The target is a PemK-like protein.

Target sequence: MVESKKEHKCKREIKIKAYDIVTVDFGDVPIGSEQGGIRPAVVIQNNIGNYYSPTTIVLPLTSQKKSLKQPTHVLLKSEFISALTEDSIVLGEAVRQVDKSRILDYRGKITDKKYKQQIYNAYICNIEGVSE

Starting binder sequence: GKPLSDEEMAEKFKRLGREYMKAMKKGNFKKARKIMKEMDDVFTAIMDYAKNAEKYLDEFAREFPGFPYVQ

Predicted structure:
Amino acid sequence: MVESKKEHKCKREIKIKAYDIVTVDFGDVPIGSEQGGIRPAVVIQNNIGNYYSPTTIVLPLTSQKKSLKQPTHVLLKSEFISALTEDSIVLGEAVRQVDKSRILDYRGKITDKKYKQQIYNAYICNIEGVSE
Amino acid sequence: GKPLSDEEMAEKFKRLGREYMKAMKKGNFKKARKIMKEMDDVFTAIMDYAKNAEKYLDEFAREFPGFPYVQ
């Protein structure tokens, strides 16, 4: 595994940006099908929010097999993303606001525009539309 | 046109902030979303190119305490 350097100091003062992949402690007491434990996640909050807010918004990743026919799931191939040690699926429906103190380290970032577009759509498709 | 100076980027960010808050007060949410997207682009430019970006962003926070995310 050729992963970006892991910095323990970053857990309290990690400066995060949209489409970073970070390690998040979601906590030990998930209810039902909620995501828990320590796992990678992709940041989807905009960078104004990431600068000013003590919290951010993330989508968890899983290495478990999930349906790729579901529009809320995005396969990220580890061969194209050095932040990942194995192929992972972004769970667009499992959005979570987290305090920045839950971010344990920085793993890398997504640079591919097509992945960013897929992740954006995987989250947005969960939102009930409202006429303007 | 010529690239914006640091001060011009900072002033544009402030102007857009005022326009955003006005649109939200009037309930013009379509306009507000367009302004926020433009603000994100200007924010990125300030962070990438401005000398003393944190100074300008701190000034913004002081002038717009009710702006989203601002503490």
């Amino acid at each position: 595994m050729v992963e970006s350097k892991k910095e323990h100091k970053c857990k309290r003062e990690i400066k995060i940006k949209a489409y970073d992949i970070v390690t998040v402690d979601f906590g030990d007491v998930p209810i039902g099908s909620e995501q828990g434990g320590i796992r990678p996640a992709v940041v989807i909050q905009n960078n104004i929010g990431n600068y000013y807010s003590p919290t951010t918004i993330v989508l968890p990743l899983t290495s478990q097999k999930k349906s790729l026919k579901q529009p809320t799931h995005v396969l990220l191939k580890s061969e194209f993303i050095s932040a990942l040690t194995e192929d992972s699926i972004v769970l667009g429906e499992a959005v979570r606001q987290v305090d920045k103190s839950r971010i344990l380290d920085y793993r890398g970032k997504i640079t591919d525009k097509k992945y960013k577009q897929q992740i954006y759509n995987a989250y947005i498709c969960n939102i009930e539309g409202v006429s303007e | 046109g010529k690239p914006l100076s640091d001060e011009e980027m900072a002033e544009k960010f402030k102007r857009l902030g005022r326009e955003y808050m006005k649109a939200m007060k009037k309930g013009n949410f379509k306009k507000a979303r367009k302004i926020m997207k433009e603000m994100d682009d200007v924010f990125t430019a300030i962070m990438d190119y401005a000398k003393n970006a944190e100074k300008y962003l701190d000034e913004f926070a002081r002038e717009f305490p009710g702006f989203p995310y601002v503490q």

All structures and changes in binding described here are computed predictions, unconfirmed by measurement.

## Design 1: M36E, F43Y, Q71R

In the starting binder, Phe43 on helix 2 rests against the target's Asn47, Ile48 and Tyr51, while Met36 grazes target Ile48 and Gln71 grazes target Pro54. With M36E, F43Y and Q71R, binding is expected to fall far below that of the starting design, which remains the running best. The variant cannot be placed reliably on the target. Added polarity near Ile48 may be responsible, but the mutations cannot be separated.

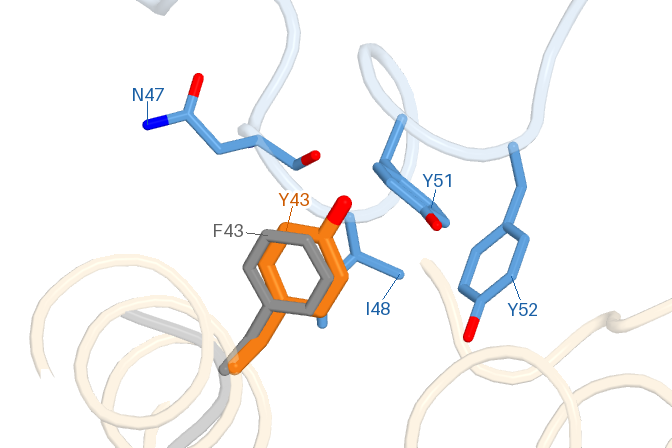
F43Y, laid onto the earlier pose, beside target Asn47, Ile48, Tyr51 and Tyr52, with the old side chain gray, the new one orange and target residues blue. Here and below, any dashes link polar atoms that lie close in one sampled model; the description keeps to bonds found in a majority of the models.

## Design 2: F13L, F43L, L57I

These mutations reshape binder Phe43 along with Phe13, which meets target Ile48 from helix 1, and Leu57, which lies against target Tyr51 from helix 3 and makes a backbone hydrogen bond to target Tyr52. The prediction is greatly weakened binding, and the set is dropped. No dependable pose emerges. All three replacements are hydrophobic, which suggests that shape matters too.

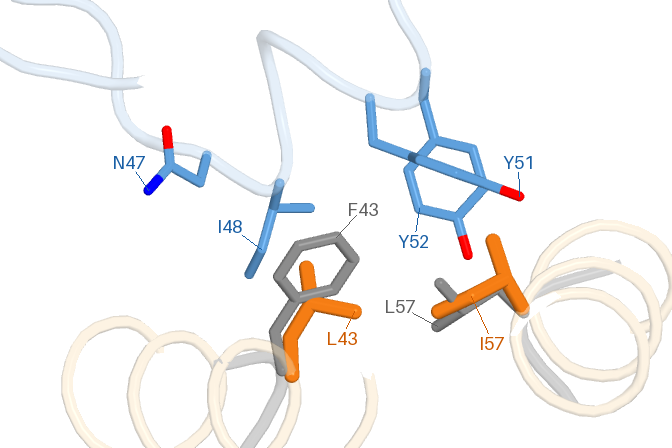
F43L and L57I, laid onto the earlier pose, with target Asn47, Ile48, Tyr51 and Tyr52.

## Design 3: F13Y, K30H, R33A

Binder Phe13 contacts target Ile48; on helix 2, Arg33 forms a salt bridge with target Glu132, which Lys30 only brushes. With F13Y, K30H and R33A, association is predicted to be disfavored, so the running best stands. The salt bridge disappears, Tyr13 only skims Ile48 and target Tyr52, and binder Phe60 loses its packing against Tyr52. Any of these losses could contribute.

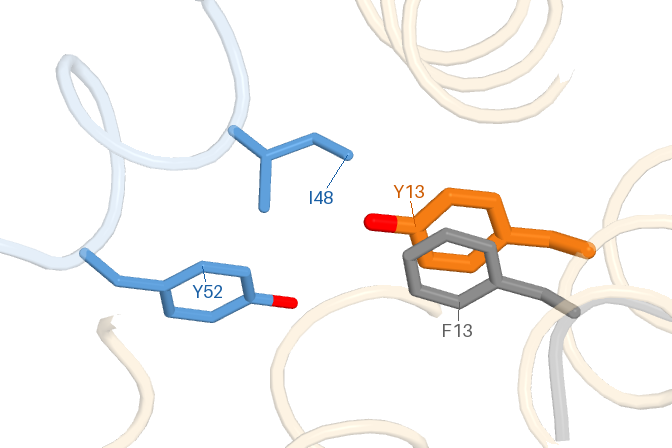
F13Y with target Ile48 and Tyr52.

## Design 4: E54D

Binder Glu54, on helix 3, lightly touches target Lys15 and Tyr51. In the model, the shorter E54D mutant looks like a wash, and it is not kept. Asp54 gains a hydrogen bond to Tyr51, which may be worth little more than the bonds to water it replaces.

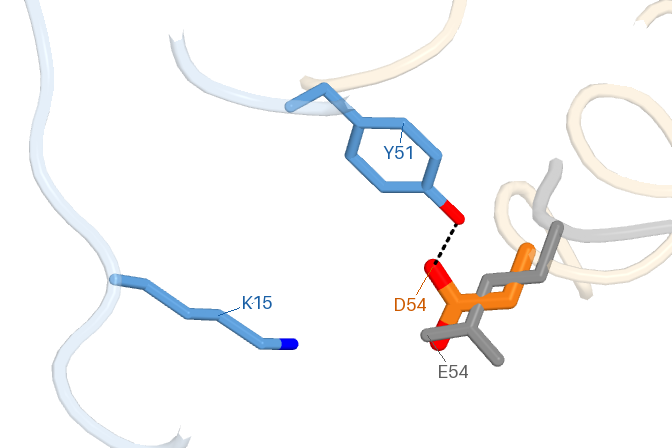
E54D with target Lys15 and Tyr51.

## Design 5: K30R, R33Y, Q71Y

Binder Lys30 and Arg33 face target Glu132, and the terminal Gln71 just reaches target Pro54. Together, K30R, R33Y and Q71Y are computed to be roughly affinity-neutral and are not adopted. Neither Arg30 nor Tyr33 holds a lasting contact, while Tyr71 settles against Pro54. Either the salt bridge is dispensable or the new ring contact offsets its loss.

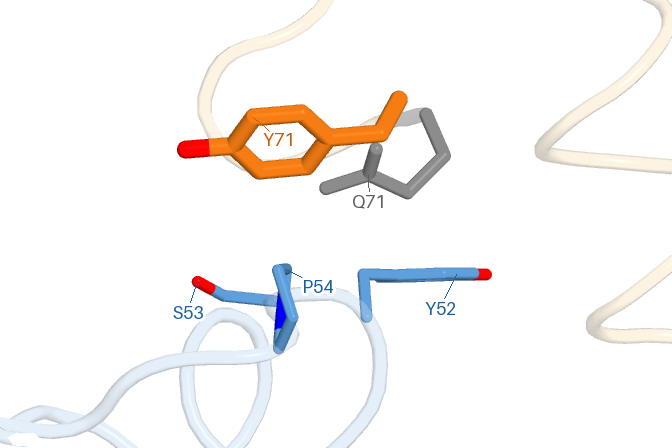
Q71Y with target Tyr52, Ser53 and Pro54.

## Design 6: F13Y

F13Y alone adds a hydroxyl to the binder ring that meets target Ile48. Binding is expected to stay about level with the running best, which is retained. Tyr13 again only skims Ile48 and target Tyr52, and binder Phe60 loses its packing on Tyr52. Since this is tolerated, the decline in design 3 probably involves K30H or R33A.

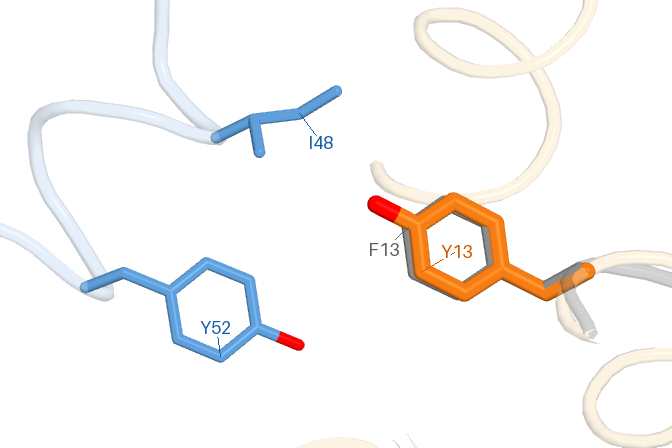
F13Y with target Ile48 and Tyr52, the old binder laid onto the new pose.

## Design 7: E54L, F60W, Y69I

Binder Glu54 brushes target Tyr51, and Phe60 leans on target Tyr52. Tyr69, in the binder's tail, hydrogen-bonds to target Asn46 and covers Ile48, Gly49 and Ser53. With E54L, F60W and Y69I, predicted binding weakens, and the set is discarded. Leu54 packs against Tyr51, Trp60 keeps Tyr52, and binder Met39 gains Ile48, but Ile69 loses Asn46 and Ser53. The added hydrophobic contact may not repay those losses.

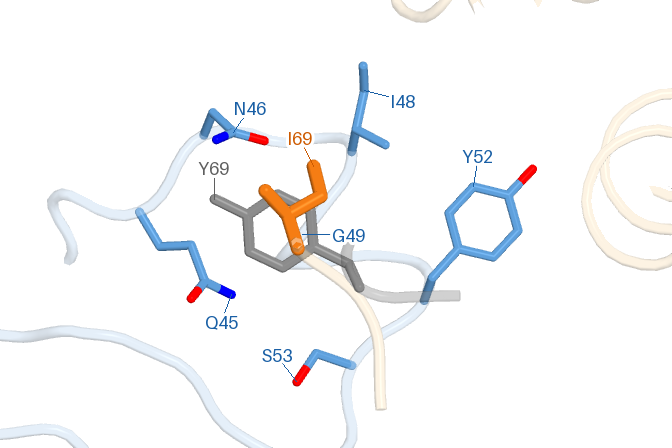
Y69I with target Gln45, Asn46, Ile48, Gly49, Tyr52 and Ser53.

## Design 8: F13S, L57V, F67Q

Binder Phe13 and, marginally, the loop residue Phe67 touch target Ile48, while Leu57 meets target Tyr51. For the binder carrying F13S, L57V and F67Q, modelled association is strongly disfavored, and nothing is carried forward. The pose is too uncertain to interpret, though removing so much nonpolar surface is a plausible cause.

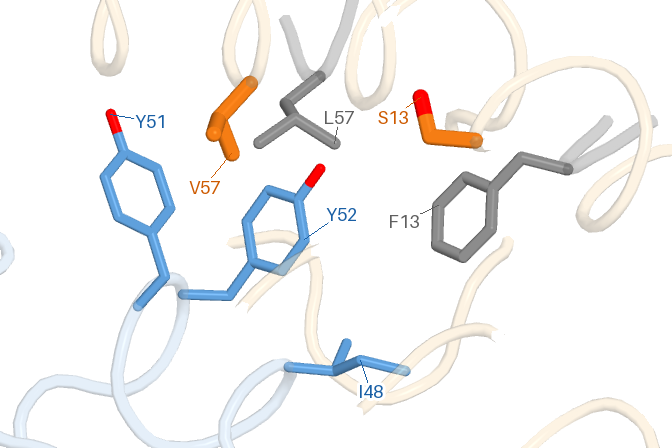
L57V and F13S with target Ile48, Tyr51 and Tyr52.

## Design 9: F60N

F60N puts a small amide in place of the binder ring that rests on target Tyr52. The mutant looks like a step backward in the prediction, so Phe60 stays. Asn60 hardly reaches Tyr52, and binder Tyr69 loses its packing against target Ile48. Because design 6 tolerates losing the Tyr52 contact, the ring may also matter as a support for neighboring binder residues.

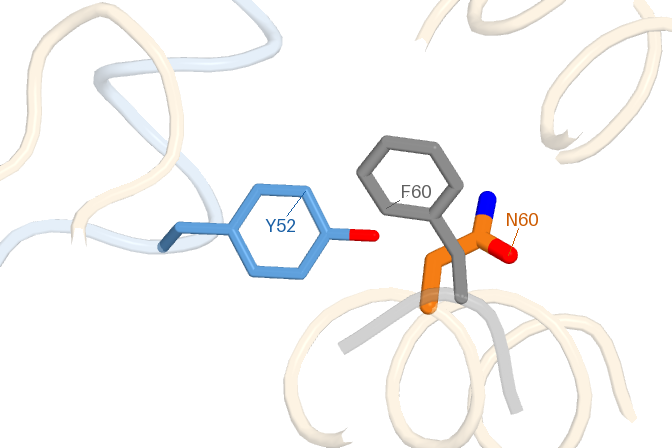
F60N with target Tyr52.

## Design 10: K30H, R33Y, M39W

On binder helix 2, Lys30 and Arg33 face target Glu132, and Met39 grazes target Ile48. K30H, R33Y and M39W are predicted to reduce affinity and are set aside. Trp39 engages Ile48 and target Tyr52, and binder Asp40 and Phe43 gain packing. However, the salt bridge, the packing of binder Phe13 and Phe60, and the hydrogen bond from binder Tyr69 all vanish. The bulky indole may displace its neighbors, although its effect is not isolated.

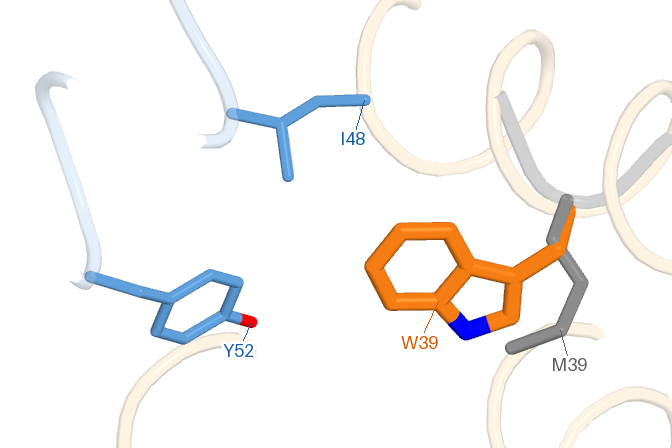
M39W with target Ile48 and Tyr52, the old binder laid onto the new pose.

## Design 11: F43W

F43W enlarges the binder ring seated on target Asn47, Ile48 and Tyr51. Binding is expected to decrease relative to the running best, which keeps Phe43. Trp43 retains those partners and adds target Lys17, so the contacts do not explain the decline.

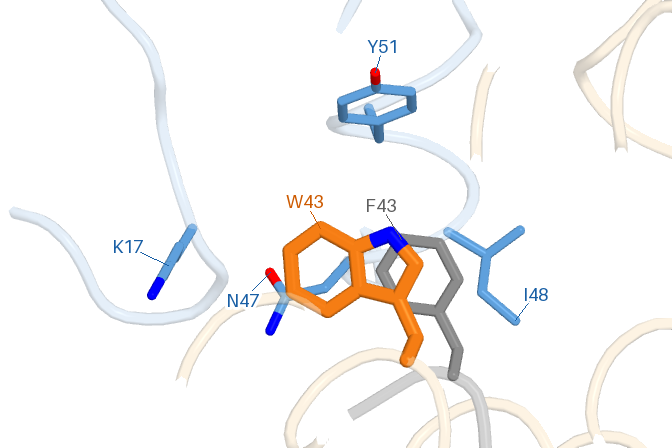
F43W with target Lys17, Asn47, Ile48 and Tyr51.

## Design 12: A61G

Binder Ala61, on helix 3, sits against target Tyr52, and A61G removes its methyl group. The prediction is improved binding, and this design becomes the running best. Gly61 makes only faint contact with Tyr52. The contacts offer no clear explanation, though the extra room or flexibility may let nearby residues settle better.

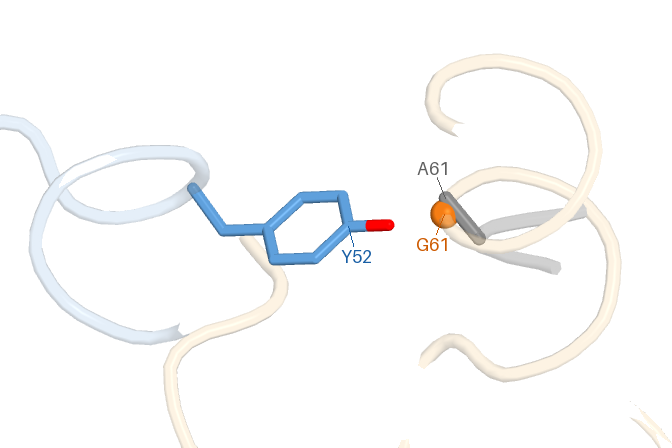
A61G with target Tyr52.

## Design 13: E54I, L57F, Q71V

In the new running best, Glu54 forms a salt bridge with target Lys15, Leu57 meets target Tyr51, and Gln71 lies against target Pro54. With E54I, L57F and Q71V, association is predicted to be strongly disfavored, and the set is rejected. Phe57 preserves the leucine's contacts, but the Lys15 bridge and Pro54 packing are lost. A new bridge from binder Asp48 to target Lys17 apparently cannot compensate.

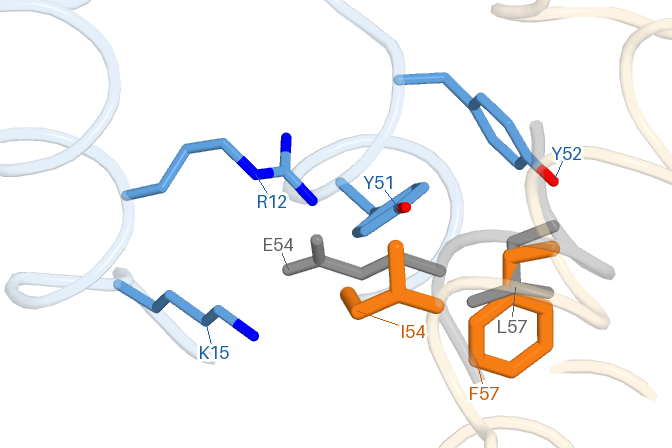
L57F and E54I with target Arg12, Lys15, Tyr51 and Tyr52.

## Design 14: Y69Q

Binder Tyr69 now lies over target Asn46 and Gly49, hydrogen-bonding to the former. As modelled, Y69Q looks like a setback and is not kept. Gln69 packs only against target Ser53. Like isoleucine earlier, it misses Asn46, suggesting that tyrosine's reach and hydroxyl suit this site.

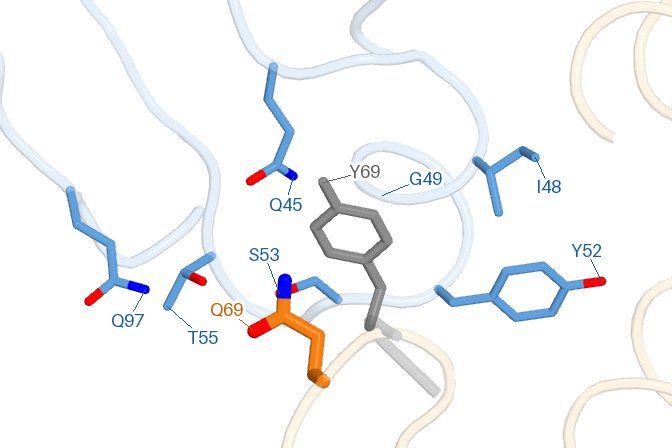
Y69Q with target residues including Gln45, Ile48, Gly49, Tyr52 and Ser53.

## Design 15: L57F

L57F alone enlarges the binder side chain that abuts target Tyr51. It is computed to reduce affinity sharply, so Leu57 stays. Phe57 keeps Tyr51 and the backbone hydrogen bond while adding packing on target Tyr52, and binder Pro68 gains target Ile48. These gains do not explain the result; the ring may simply fit poorly. This mutation could by itself account for design 13.

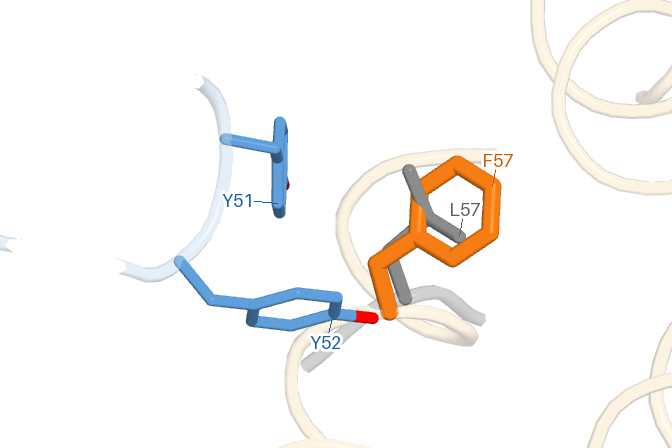
L57F with target Tyr51 and Tyr52.

## Design 16: F13I, F67W, Q71V

Binder Phe13 rests on target Ile48, Phe67 brushes it, and Gln71 meets target Pro54. With F13I, F67W and Q71V, binding is expected to drop far below the running best, which stands. No trustworthy pose is found. As in designs 2 and 8, position 13 loses its aromatic ring, but other mutations again confound the comparison.

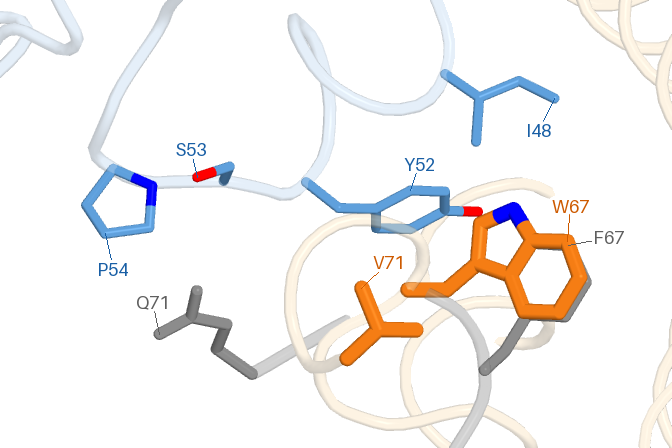
Q71V and F67W, laid onto the earlier pose, with target Ile48, Tyr52, Ser53 and Pro54.

## Design 17: K22E, D40L, Y49H

Binder Asp40, on helix 2, only grazes target Asn46 and Ile48, while Lys22 and Tyr49 have no consistent target contact. With K22E, D40L and Y49H, predicted binding improves, and all three join A61G in the running best. Leu40 packs against Asn46 and Ile48; Glu22 and His49 stay off the interface. Replacing a charge beside Ile48 with a hydrophobic side chain is the likeliest explanation, though this design does not isolate it.

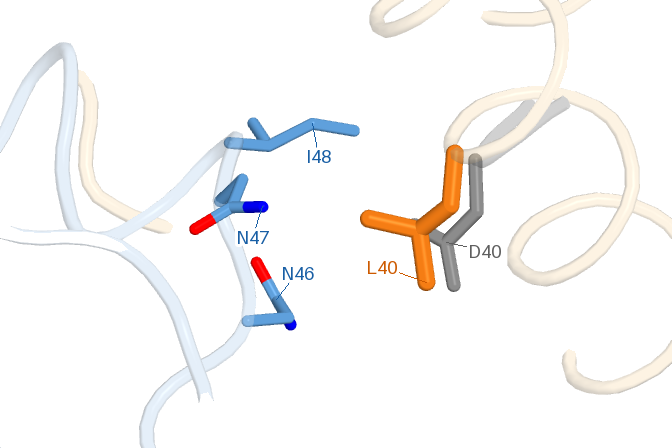
D40L with target Asn46, Asn47 and Ile48.

## Design 18: L40T

L40T places a smaller, more polar residue where binder Leu40 covers target Asn46 and Ile48. Modelled association is disfavored relative to the running best, so leucine is retained. Thr40 touches the same partners but presumably buries less nonpolar surface, supporting a role for Leu40 in the preceding gain.

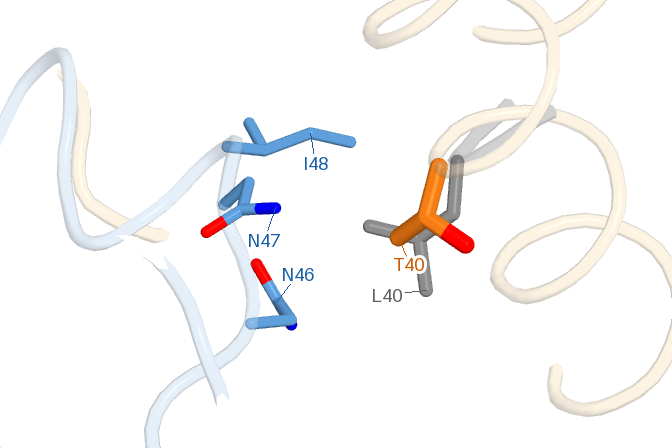
L40T with target Asn46, Asn47 and Ile48.

## Design 19: F13A, D58Q, Q71I

Binder Phe13 meets target Ile48, Asp58 on helix 3 hydrogen-bonds to target Tyr51, and Gln71 rests on target Pro54. F13A, D58Q and Q71I are predicted to reduce affinity greatly and are dropped. Ala13 and Ile71 disengage, and Gln58 scarcely reaches Tyr51. The binder shifts, its Phe43 moving to target Tyr52 while its Met47 takes over target Asn47 and Tyr51. The replaced residues may together hold the binder in register.

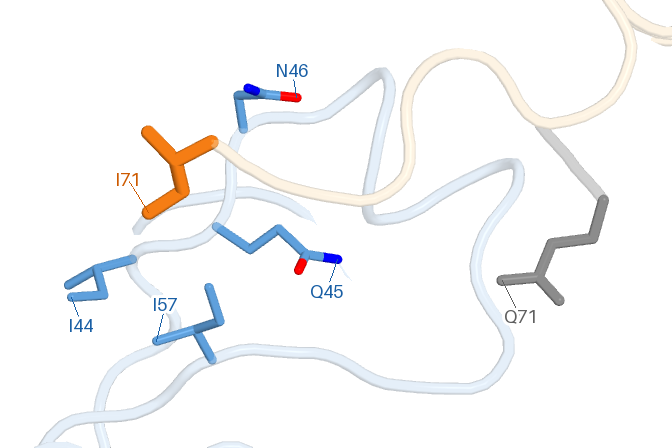
Q71I with target Ile44, Gln45, Asn46 and Ile57, the old binder laid onto the new pose.

## What the predictions favor

The overall best is design 17, carrying K22E, D40L, Y49H and A61G. It is predicted to bind far better than the start, with a confidently modelled interface.

Final binder sequence: GKPLSDEEMAEKFKRLGREYMEAMKKGNFKKARKIMKEMLDVFTAIMDHAKNAEKYLDEFGREFPGFPYVQ

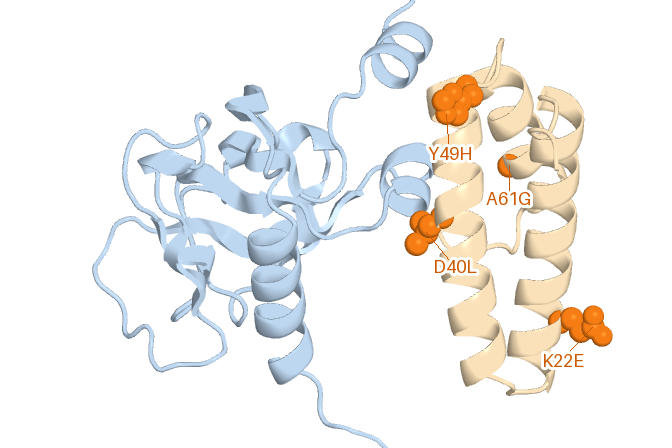
The final complex, with the target pale blue, the binder pale orange and side chains that differ from the start as orange spheres.

The predictions favor a closely fitted hydrophobic surface around target Ile48, Tyr51 and Tyr52. On the binder, this means leucine at 40 and 57, phenylalanine at 43 and 60, and probably an aromatic ring at 13, with glycine preferred to alanine at 61. Binder Tyr69 supplies both packing and a hydrogen bond to target Asn46. The binder's Asp58, Val70 and Gln71 complete the interface at target Tyr51, Tyr52 and Pro54, although none is tested alone.

The predictions disfavor tryptophan at binder position 43, phenylalanine at 57, and smaller polar residues at 40, 60 and 69. For this target they favor side chains that fit over those that merely add contacts.